Biochemist: This site on an AsnC family transcriptional regulator from Actinomycetes poses a mixed chemical problem. It has a strand with backbone groups to pair, a helix where greasy side chains sit among glutamates, and a loop carrying a methionine. How does a 71-residue minibinder satisfy them all?

The target: MFDDVDVKLLELLQTDGRLSLSELGRRVNLSAAAVTERVKRLEAEGTITGYTATVSAARLGYRMAAFVRISPHAGIDFKHPKVRAVLSGPEIREAHHVIGDDCWILKVAVADVEHLERLLEQLSGLGRTTTSIVMSTPIRAGVLTPLDHAR

The starting binder: GDWENEPELDFTIKHSSIDDFQEKLFKRYQKVMKEIEEKNTEDLISKEQKDNLQLIKDQAKRYKAKVAAQQ

The two are predicted to dock like this:
């Protein structure tokens, strides 16, 4: 069960994982030592799973994103080696196995449409593809709050 | 951040081959640009949308040149 302080710490850390313990304490009206104890508990129980840097895909040369849905050819299932090979590609940011005619949904990052075409050529070996080019991303990573404390 | 006012720019392409993808993307670009003009929504296109449209426009030009060279 998460109390109101736990929820606020999670919101703050999801927004800025580099906030100091002193800054967190000021915002939740606790000492740095008390915040440390709470954050360590949240980490130990698996509520906080890690800290990572976020990066600009565009500055790394990935100027375009797309979602690619794949309807697999007969005989190509979730465990097929071709699927594993695709998931290992550097363009693959997310891969989701779903139920339905389009069994895979991939989020990919590419330099431009020509790069996307080369990737789609590789993916066509798995099945028919439907590609949606991401035109904008209004929300990149929303803050999660515990559902039992959502209002 | 005024995403609620962004025009809907639909670049969803269902295709059977790369040649099919290229043709459909070109036609979709033409349709989208015509809709922007007809709806007078140019001022609502966000910077992010413009950047992606430019990348698509560049490929549409390559496709047009490719088709012209085949005639």
């Amino acid at each position: 069960m998460f109390d109101d302080v736990d929820v606020k710490l999670l919101e703050l850390l999801q927004t800025d994982g580099r906030l100091s313990l002193s800054e967190l304490g000021r915002r939740v009206n606790l000492s740095a030592a008390a915040v440390t104890e709470r954050v360590k508990r949240l980490e130990a129980e698996g509520t906080i799973t890690g800290y990572t840097a976020t990066v600009s895909a565009a500055r790394l040369g990935y100027r375009m994103a797309a979602f690619v849905r794949i309807s697999p050819h007969a005989g190509i299932d979730f465990k097929h080696p071709k699927v594993r090979a695709v998931l290992s590609g550097p363009e693959i940011r997310e891969a989701h196995h779903v139920i339905g005619d389009d069994c895979w949904i991939l989020k990919v990052a590419v330099a431009d449409v020509e790069h996307l075409e080369r990737l789609l050529e590789q993916l066509s070996g798995l099945g028919r593809t439907t590609t949606s080019i991401v035109m904008s991303t209004p929300i990149r990573a929303g803050v999660l709050t515990p559902l039992d404390h959502a209002r | 951040g005024d995403w609620e006012n962004e025009p809907e720019l639909d670049f969803t392409i269902k295709h059977s081959s790369i040649d099919d993808f290229q043709e459909k993307l070109f036609k979709r670009y033409q349709k989208v640009m015509k809709e922007i003009e007809e709806k007078n929504t140019e001022d609502l296109i966000s910077k992010e949308q413009k950047d992606n449209l430019q990348l698509i426009k560049d490929q549409a030009k390559r496709y047009k040149a490719k088709v012209a060279a085949q005639q």

Structural biologist: Every structure and outcome here is predicted, and none is measured. The binder lays its strand along target residues Thr129 to Ile133. Its first helix meets the target helix around Glu117 and Leu120, and its second runs past the target's Met135 loop.

Biochemist: Take the binder mutation Glu48Gln. The glutamate rests on the target's Ser136, hydrogen-bonds to the Thr137 backbone and forms a salt bridge with Arg140.

Structural biologist: The variant ranks about level with the starting design, which remains the incumbent. Gln48 gives up the salt bridge but keeps the other contacts, adds hydrogen bonding to Thr137 and touches Met135. A neutral polar group seems an adequate substitute.

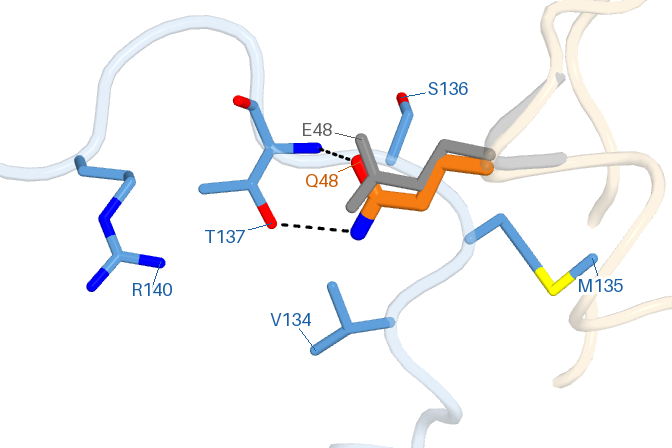
Glu48Gln near target Ser136, Thr137 and Arg140, with the old side chain gray, the new one orange and target residues blue. In every panel, a dashed line is a polar contact in that particular model; the description keeps to bonds found in a majority of the models.

Biochemist: What about Glu48Trp with Gln22Asn? Gln22, on the first helix, lies against the target's Glu117 and hydrogen-bonds to it.

Structural biologist: That ranks far lower, and no reliable pose emerges. The indole may suit the polar surroundings of position 48 poorly, though this variant alone cannot separate the mutations.

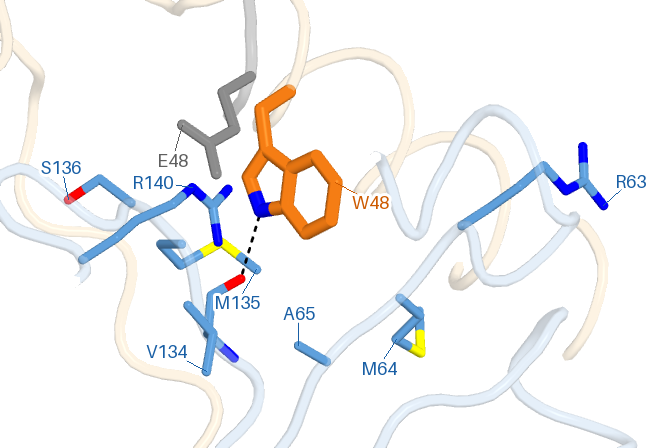
Glu48Trp beside target Met135, Ser136 and Arg140.

Biochemist: And Glu48Phe with Thr12Ile, where the strand threonine hydrogen-bonds to the target's Ser132?

Structural biologist: It also ranks far lower, with no dependable placement. Both mutations remove side-chain hydrogen-bonding groups, so either could be responsible.

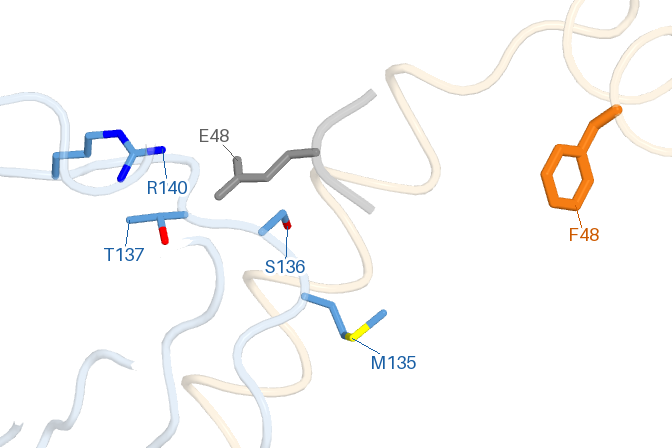
Glu48Phe near target Ser136, Thr137 and Arg140, with the variant overlaid on the earlier pose.

Biochemist: On the second helix, Asn52 touches the target's Met135 and hydrogen-bonds to the backbone there and at Val134. Ile56 packs against Ile133 and Met135. How does Asn52Asp with Ile56Val fare?

Structural biologist: Far lower than the incumbent, and the pose is uncertain. Aspartate may put a charge near backbone carbonyls, while valine shortens the hydrophobic reach. I can't apportion the effect.

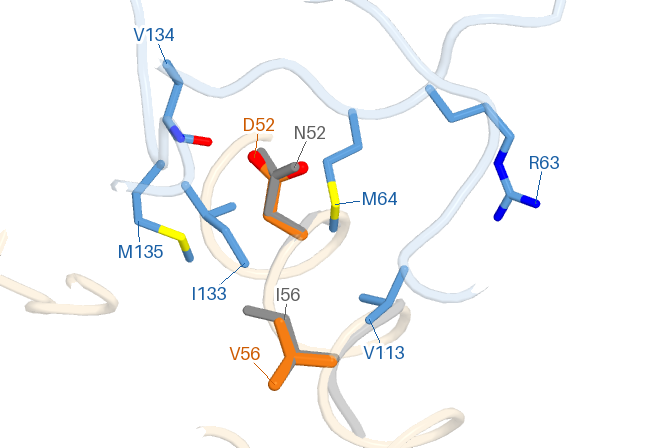
Asn52Asp and Ile56Val near target Ile133, Val134 and Met135.

Biochemist: Ile13 pairs with the target's Thr131 through its backbone. What does Ile13Ser do?

Structural biologist: It ranks far lower, leaving no trustworthy pose. Serine has the same backbone groups, so that contact doesn't explain it. Isoleucine favors strand geometry and may help hold the binder in shape.

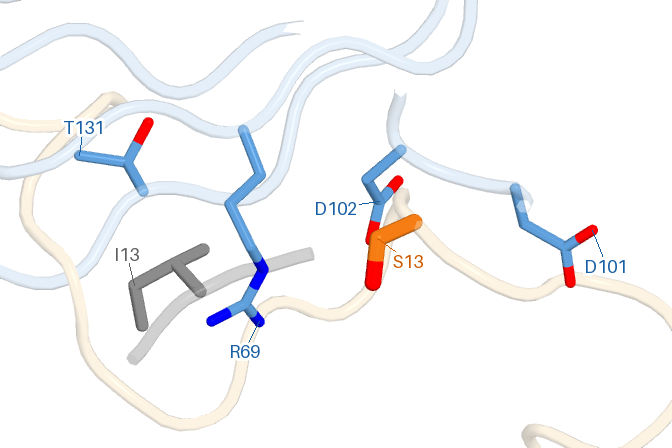
Ile13Ser near target Arg69, Asp101, Asp102 and Thr131, with the variant overlaid on the earlier pose.

Biochemist: Suppose Asn52Tyr replaces the amide that bonds to the target's Val134 and Met135 backbone.

Structural biologist: The variant ranks lower. Tyr52 leans on both residues without those hydrogen bonds, and binder Ile56 loses touch with Met135. The ring may be too bulky here.

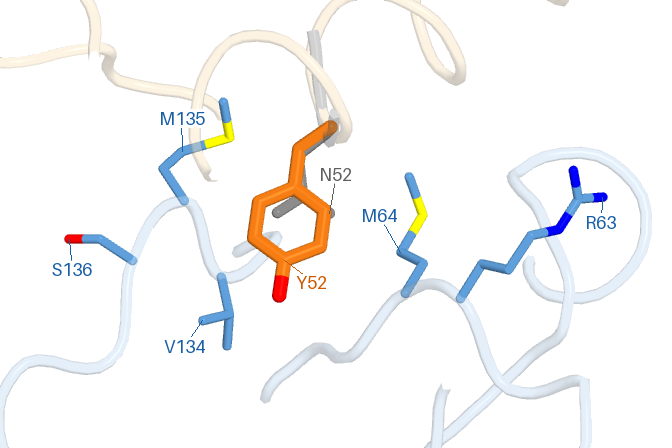
Asn52Tyr beside target Val134, Met135 and Ser136.

Biochemist: Now Asn52Thr at that same position, with Ile18Val. Ile18, on the first helix, sits against the target's Glu117, Leu120 and Glu121.

Structural biologist: This ranks higher and becomes the incumbent, carrying both mutations forward. Val18 keeps the same partners, and Thr52 rests on Met135. Binder His15 gains a hydrogen bond to Thr131, and binder Phe21 reaches Leu116. Smaller side chains may let the binder settle better, though neither earns the credit alone. The position 52 hydrogen bonds and the Ile56 contact with Met135 vanish here too, so their loss is unlikely to be the whole explanation for tyrosine.

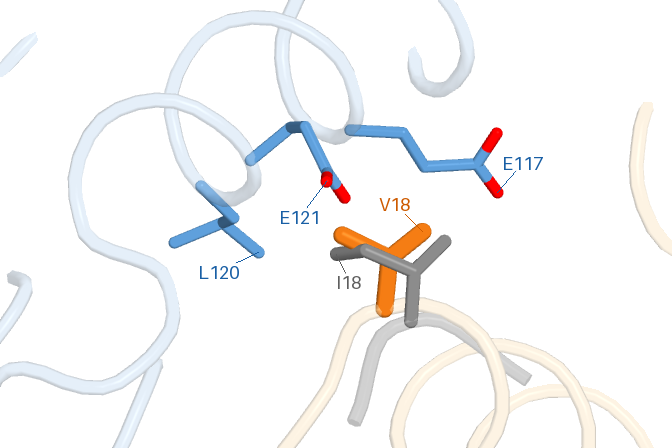
Ile18Val against target Glu117, Leu120 and Glu121.

Biochemist: Consider Phe11Tyr with Gln59Glu. Phe11 pairs its backbone with the target's Ile133 and packs against Ile133 and Met135. Gln59, on the second helix, touches Val113 and Glu117 and hydrogen-bonds to the latter.

Structural biologist: The pair ranks lower. Tyr11 preserves the old contacts, whereas Glu59 keeps Val113, loses the hydrogen bond and brings negative charge near Glu114 and Glu117. Repulsion is the likelier cause, although the tyrosine hydroxyl may contribute.

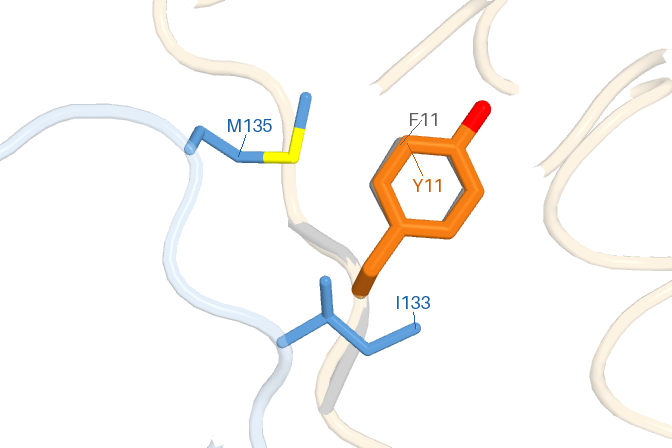
Phe11Tyr beside target Ile133 and Met135.

Biochemist: And Phe11His with Glu48Val, changing the ring on Ile133 and Met135 along with the partner of Arg140?

Structural biologist: That variant ranks far lower and cannot be placed with confidence. It makes a greasy contact more polar and a polar one greasy, and either mismatch could matter.

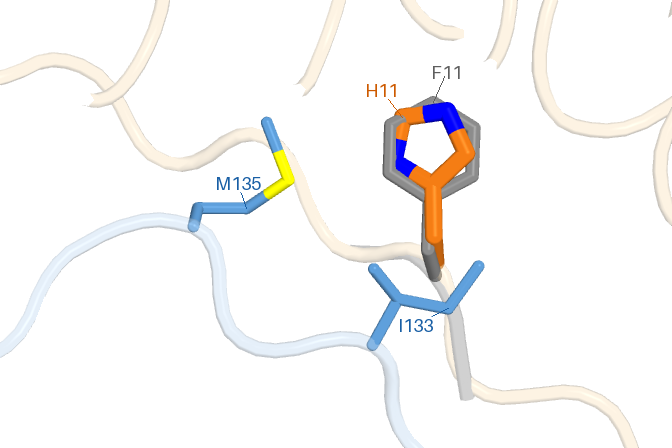
Phe11His beside target Ile133 and Met135.

Biochemist: What happens with Gln59Trp alone, replacing the amide that meets the target's Val113 and Glu117?

Structural biologist: It ranks higher, so the incumbent now includes Trp59. The tryptophan packs against Val113 and Glu114 and still hydrogen-bonds to Glu117. An indole plausibly suits this acidic helix because it offers a broad nonpolar face and an NH donor without negative charge.

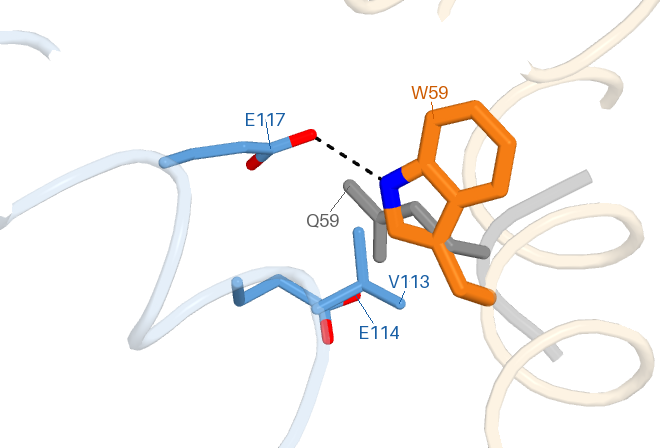
Gln59Trp against target Val113, Glu114 and Glu117.

Biochemist: Trp3, in the binder's opening loop, lies on the target's Pro138. How about Trp3Asp with Phe11Leu, at the Ile133 and Met135 contact?

Structural biologist: Together they rank far lower. Asp3 finds no lasting partner, and binder Glu48 loses its salt bridge to Arg140, while Leu11 keeps the phenylalanine's partners. I suspect the missing ring on proline, but leucine isn't cleared.

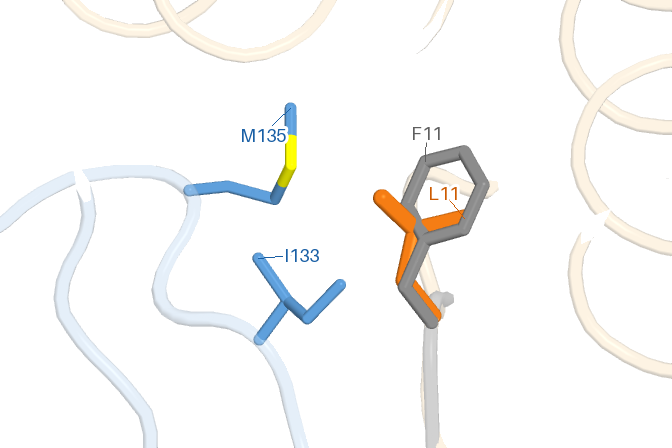
Phe11Leu beside target Ile133 and Met135.

Biochemist: Phe21 sits among the target's Leu116, Glu117, Leu120 and Thr131. Take Phe21His with Trp59Phe, which swaps the indole on Val113, Glu114 and Glu117.

Structural biologist: The result ranks far below the incumbent. His21 hydrogen-bonds to Glu117 and touches Leu120 but misses Leu116 and Thr131. Phe59, lacking a donor, retains only Val113, and binder Val18 slips off Leu120. New hydrogen bonds, including one from binder His15 to Thr129, apparently don't repay the lost packing.

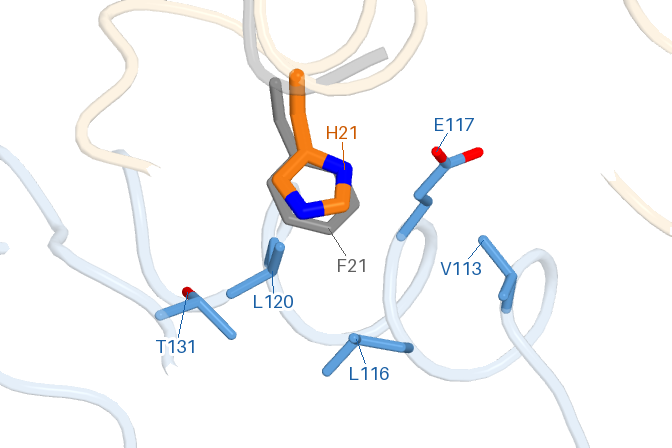
Phe21His among target Leu116, Glu117, Leu120 and Thr131.

Biochemist: What of Phe21Leu with Leu25Ala? Leu25 is a helical turn further on, touching the target's Val113.

Structural biologist: It ranks far lower, without a credible pose. Shrinking both probably leaves too little hydrophobic surface facing the target helix.

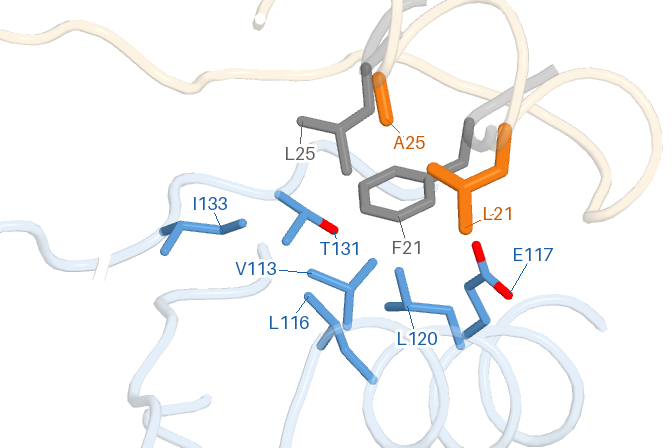
Phe21Leu and Leu25Ala near target Val113, Leu116 and Leu120.

Biochemist: And Gln22Asn by itself, shortening the amide that bonds to the target's Glu117?

Structural biologist: The ranking is essentially unchanged, and the incumbent keeps Gln22. Asn22 still touches and hydrogen-bonds to Glu117, although binder Phe21 loses contact with that glutamate. This points to Glu48Trp as the trouble in the earlier pair, allowing for the different background.

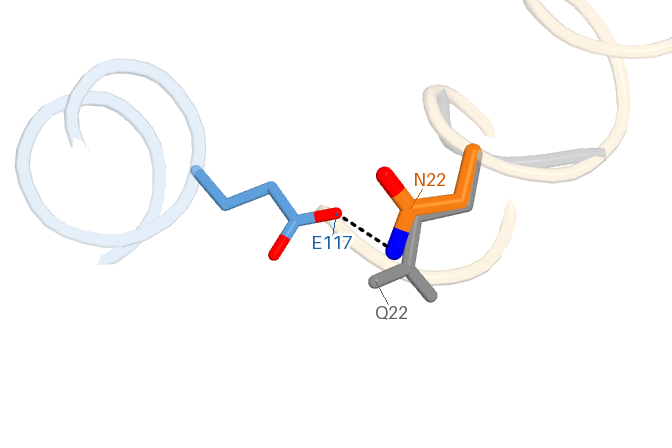
Gln22Asn beside target Glu117.

Biochemist: How does Ile13Trp fare, at the strand position paired with the target's Thr131?

Structural biologist: It ranks far lower. Trp13 maintains the backbone pairing and adds packing against Thr131 and Ile133, but binder Val18 leaves Leu120. With serine also ranking far lower, I infer that this position needs something close to isoleucine's size and shape.

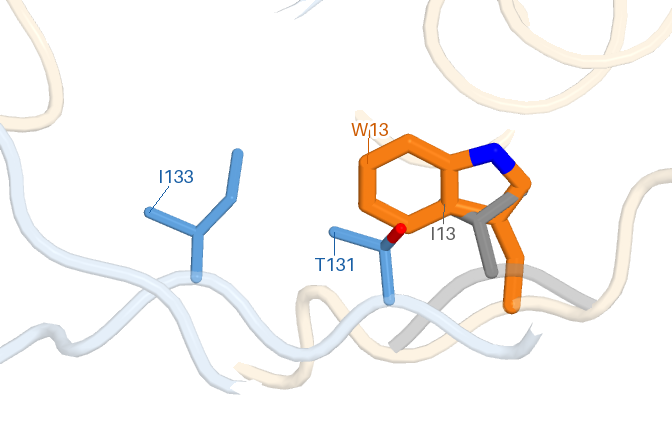
Ile13Trp against target Thr131 and Ile133.

Biochemist: Take Phe21Ile with Ile56Met. The ring reaches the target's Leu116, Glu117, Leu120 and Thr131, and Ile56 rests on Ile133.

Structural biologist: This combination ranks far lower. Met56 keeps Ile133, but Ile21 reaches only Glu117 and Leu120. On the binder strand, Thr12 stops packing against Ser132, and His15 against Leu120 and Thr129, despite a new hydrogen bond to the Thr129 backbone. Losing the ring may unsettle the strand, though methionine could share the responsibility.

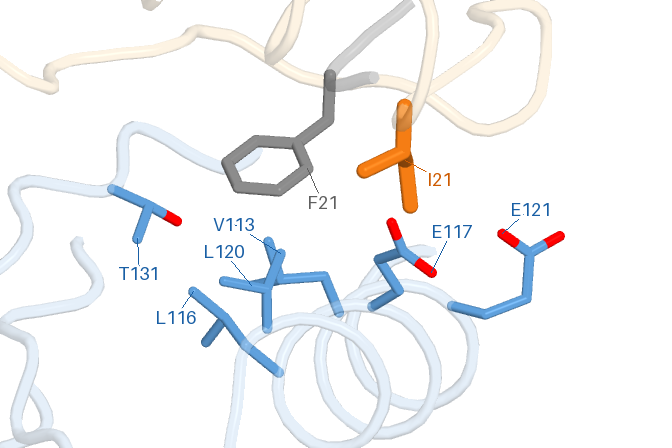
Phe21Ile among target Leu116, Glu117, Leu120 and Thr131.

Biochemist: And Phe21Leu with Glu48Leu, changing that ring and the glutamate on the target's Ser136, Thr137 and Arg140?

Structural biologist: Far lower again. Leu21 only grazes Glu117 and Leu120, and Leu48 holds just Ser136. Binder His15 gains a hydrogen bond to Thr129, but binder Lys14 and Val18 part from Thr130 and Leu120, respectively. Both ends of the interface seem to loosen.

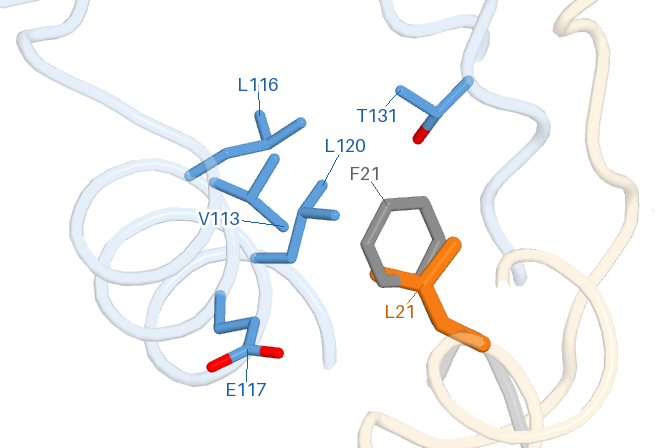
Phe21Leu near target Leu116, Glu117 and Leu120.

Biochemist: What about Phe21Lys alone? The ring sits beside the target's Glu117 as well as its leucines.

Structural biologist: The variant ranks far lower. Lys21 forms no salt bridge and merely brushes Leu120 and Ser124, while binder Thr12 and His15 shed the same packing as in the Ile21 variant. This isolates position 21 and suggests that the spot calls for nonpolar bulk despite the nearby acid.

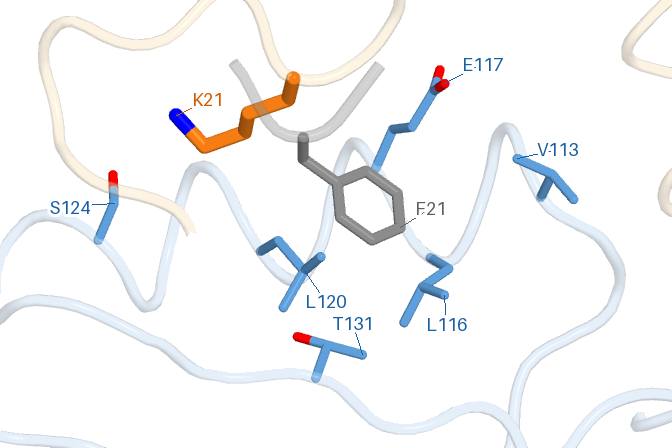
Phe21Lys near target Glu117, Leu120 and Ser124.

Biochemist: Leu9, in the binder's opening loop, packs against the target's Met135. What does Leu9Gln do?

Structural biologist: It ranks lower. Gln9 makes no consistent contact with the target, probably because an amide is a poor partner for the greasy methionine.

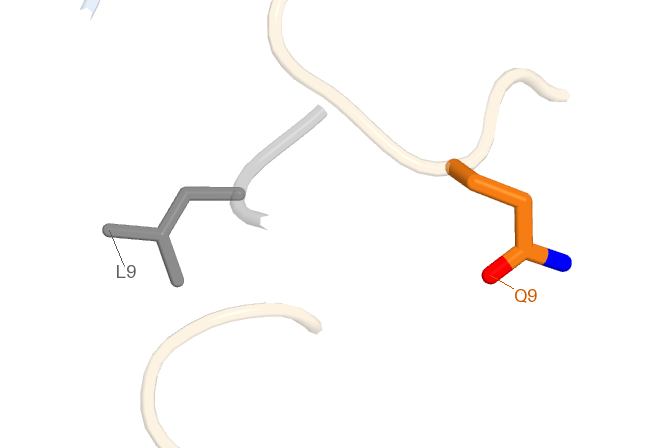
Leu9Gln, with the old binder overlaid on the new pose and no target residue near enough to draw.

Biochemist: Which design comes out best overall?

Structural biologist: The incumbent with Ile18Val, Asn52Thr and Gln59Trp. It ranks far higher than the start, and its predicted interface is confident, including a salt bridge from binder Arg62 to the target's Glu114.

Its sequence: GDWENEPELDFTIKHSSVDDFQEKLFKRYQKVMKEIEEKNTEDLISKEQKDTLQLIKDWAKRYKAKVAAQQ

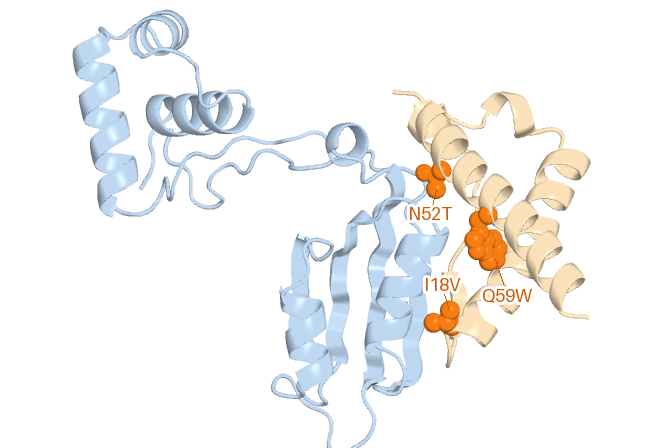
The final complex, with the target pale blue, the binder pale orange and the side chains changed from the start as orange spheres.

Biochemist: So what does this target want from a binder?

Structural biologist: The predictions favor backbone pairing from binder residues 11, 13 and 15 to the target's Ile133, Thr131 and Thr129, with isoleucine kept at 13. Against the target helix, they favor Phe21 on Leu116 and Leu120, an amide at 22, and Trp59 to cover Val113 while hydrogen-bonding to Glu117. Around the target's Met135, they favor hydrophobic Leu9 and Phe11, with glutamate or glutamine at 48. Compact Val18 and Thr52 are favored as a pair.

They argue against lysine at 21, tyrosine at 52, glutamine at 9, and serine or tryptophan at 13. With less certainty, because those mutations come paired, they also disfavor smaller side chains at 21, hydrophobic residues at 48, the loss of Trp3 from Pro138, and negative charge at 59 facing the target's glutamates.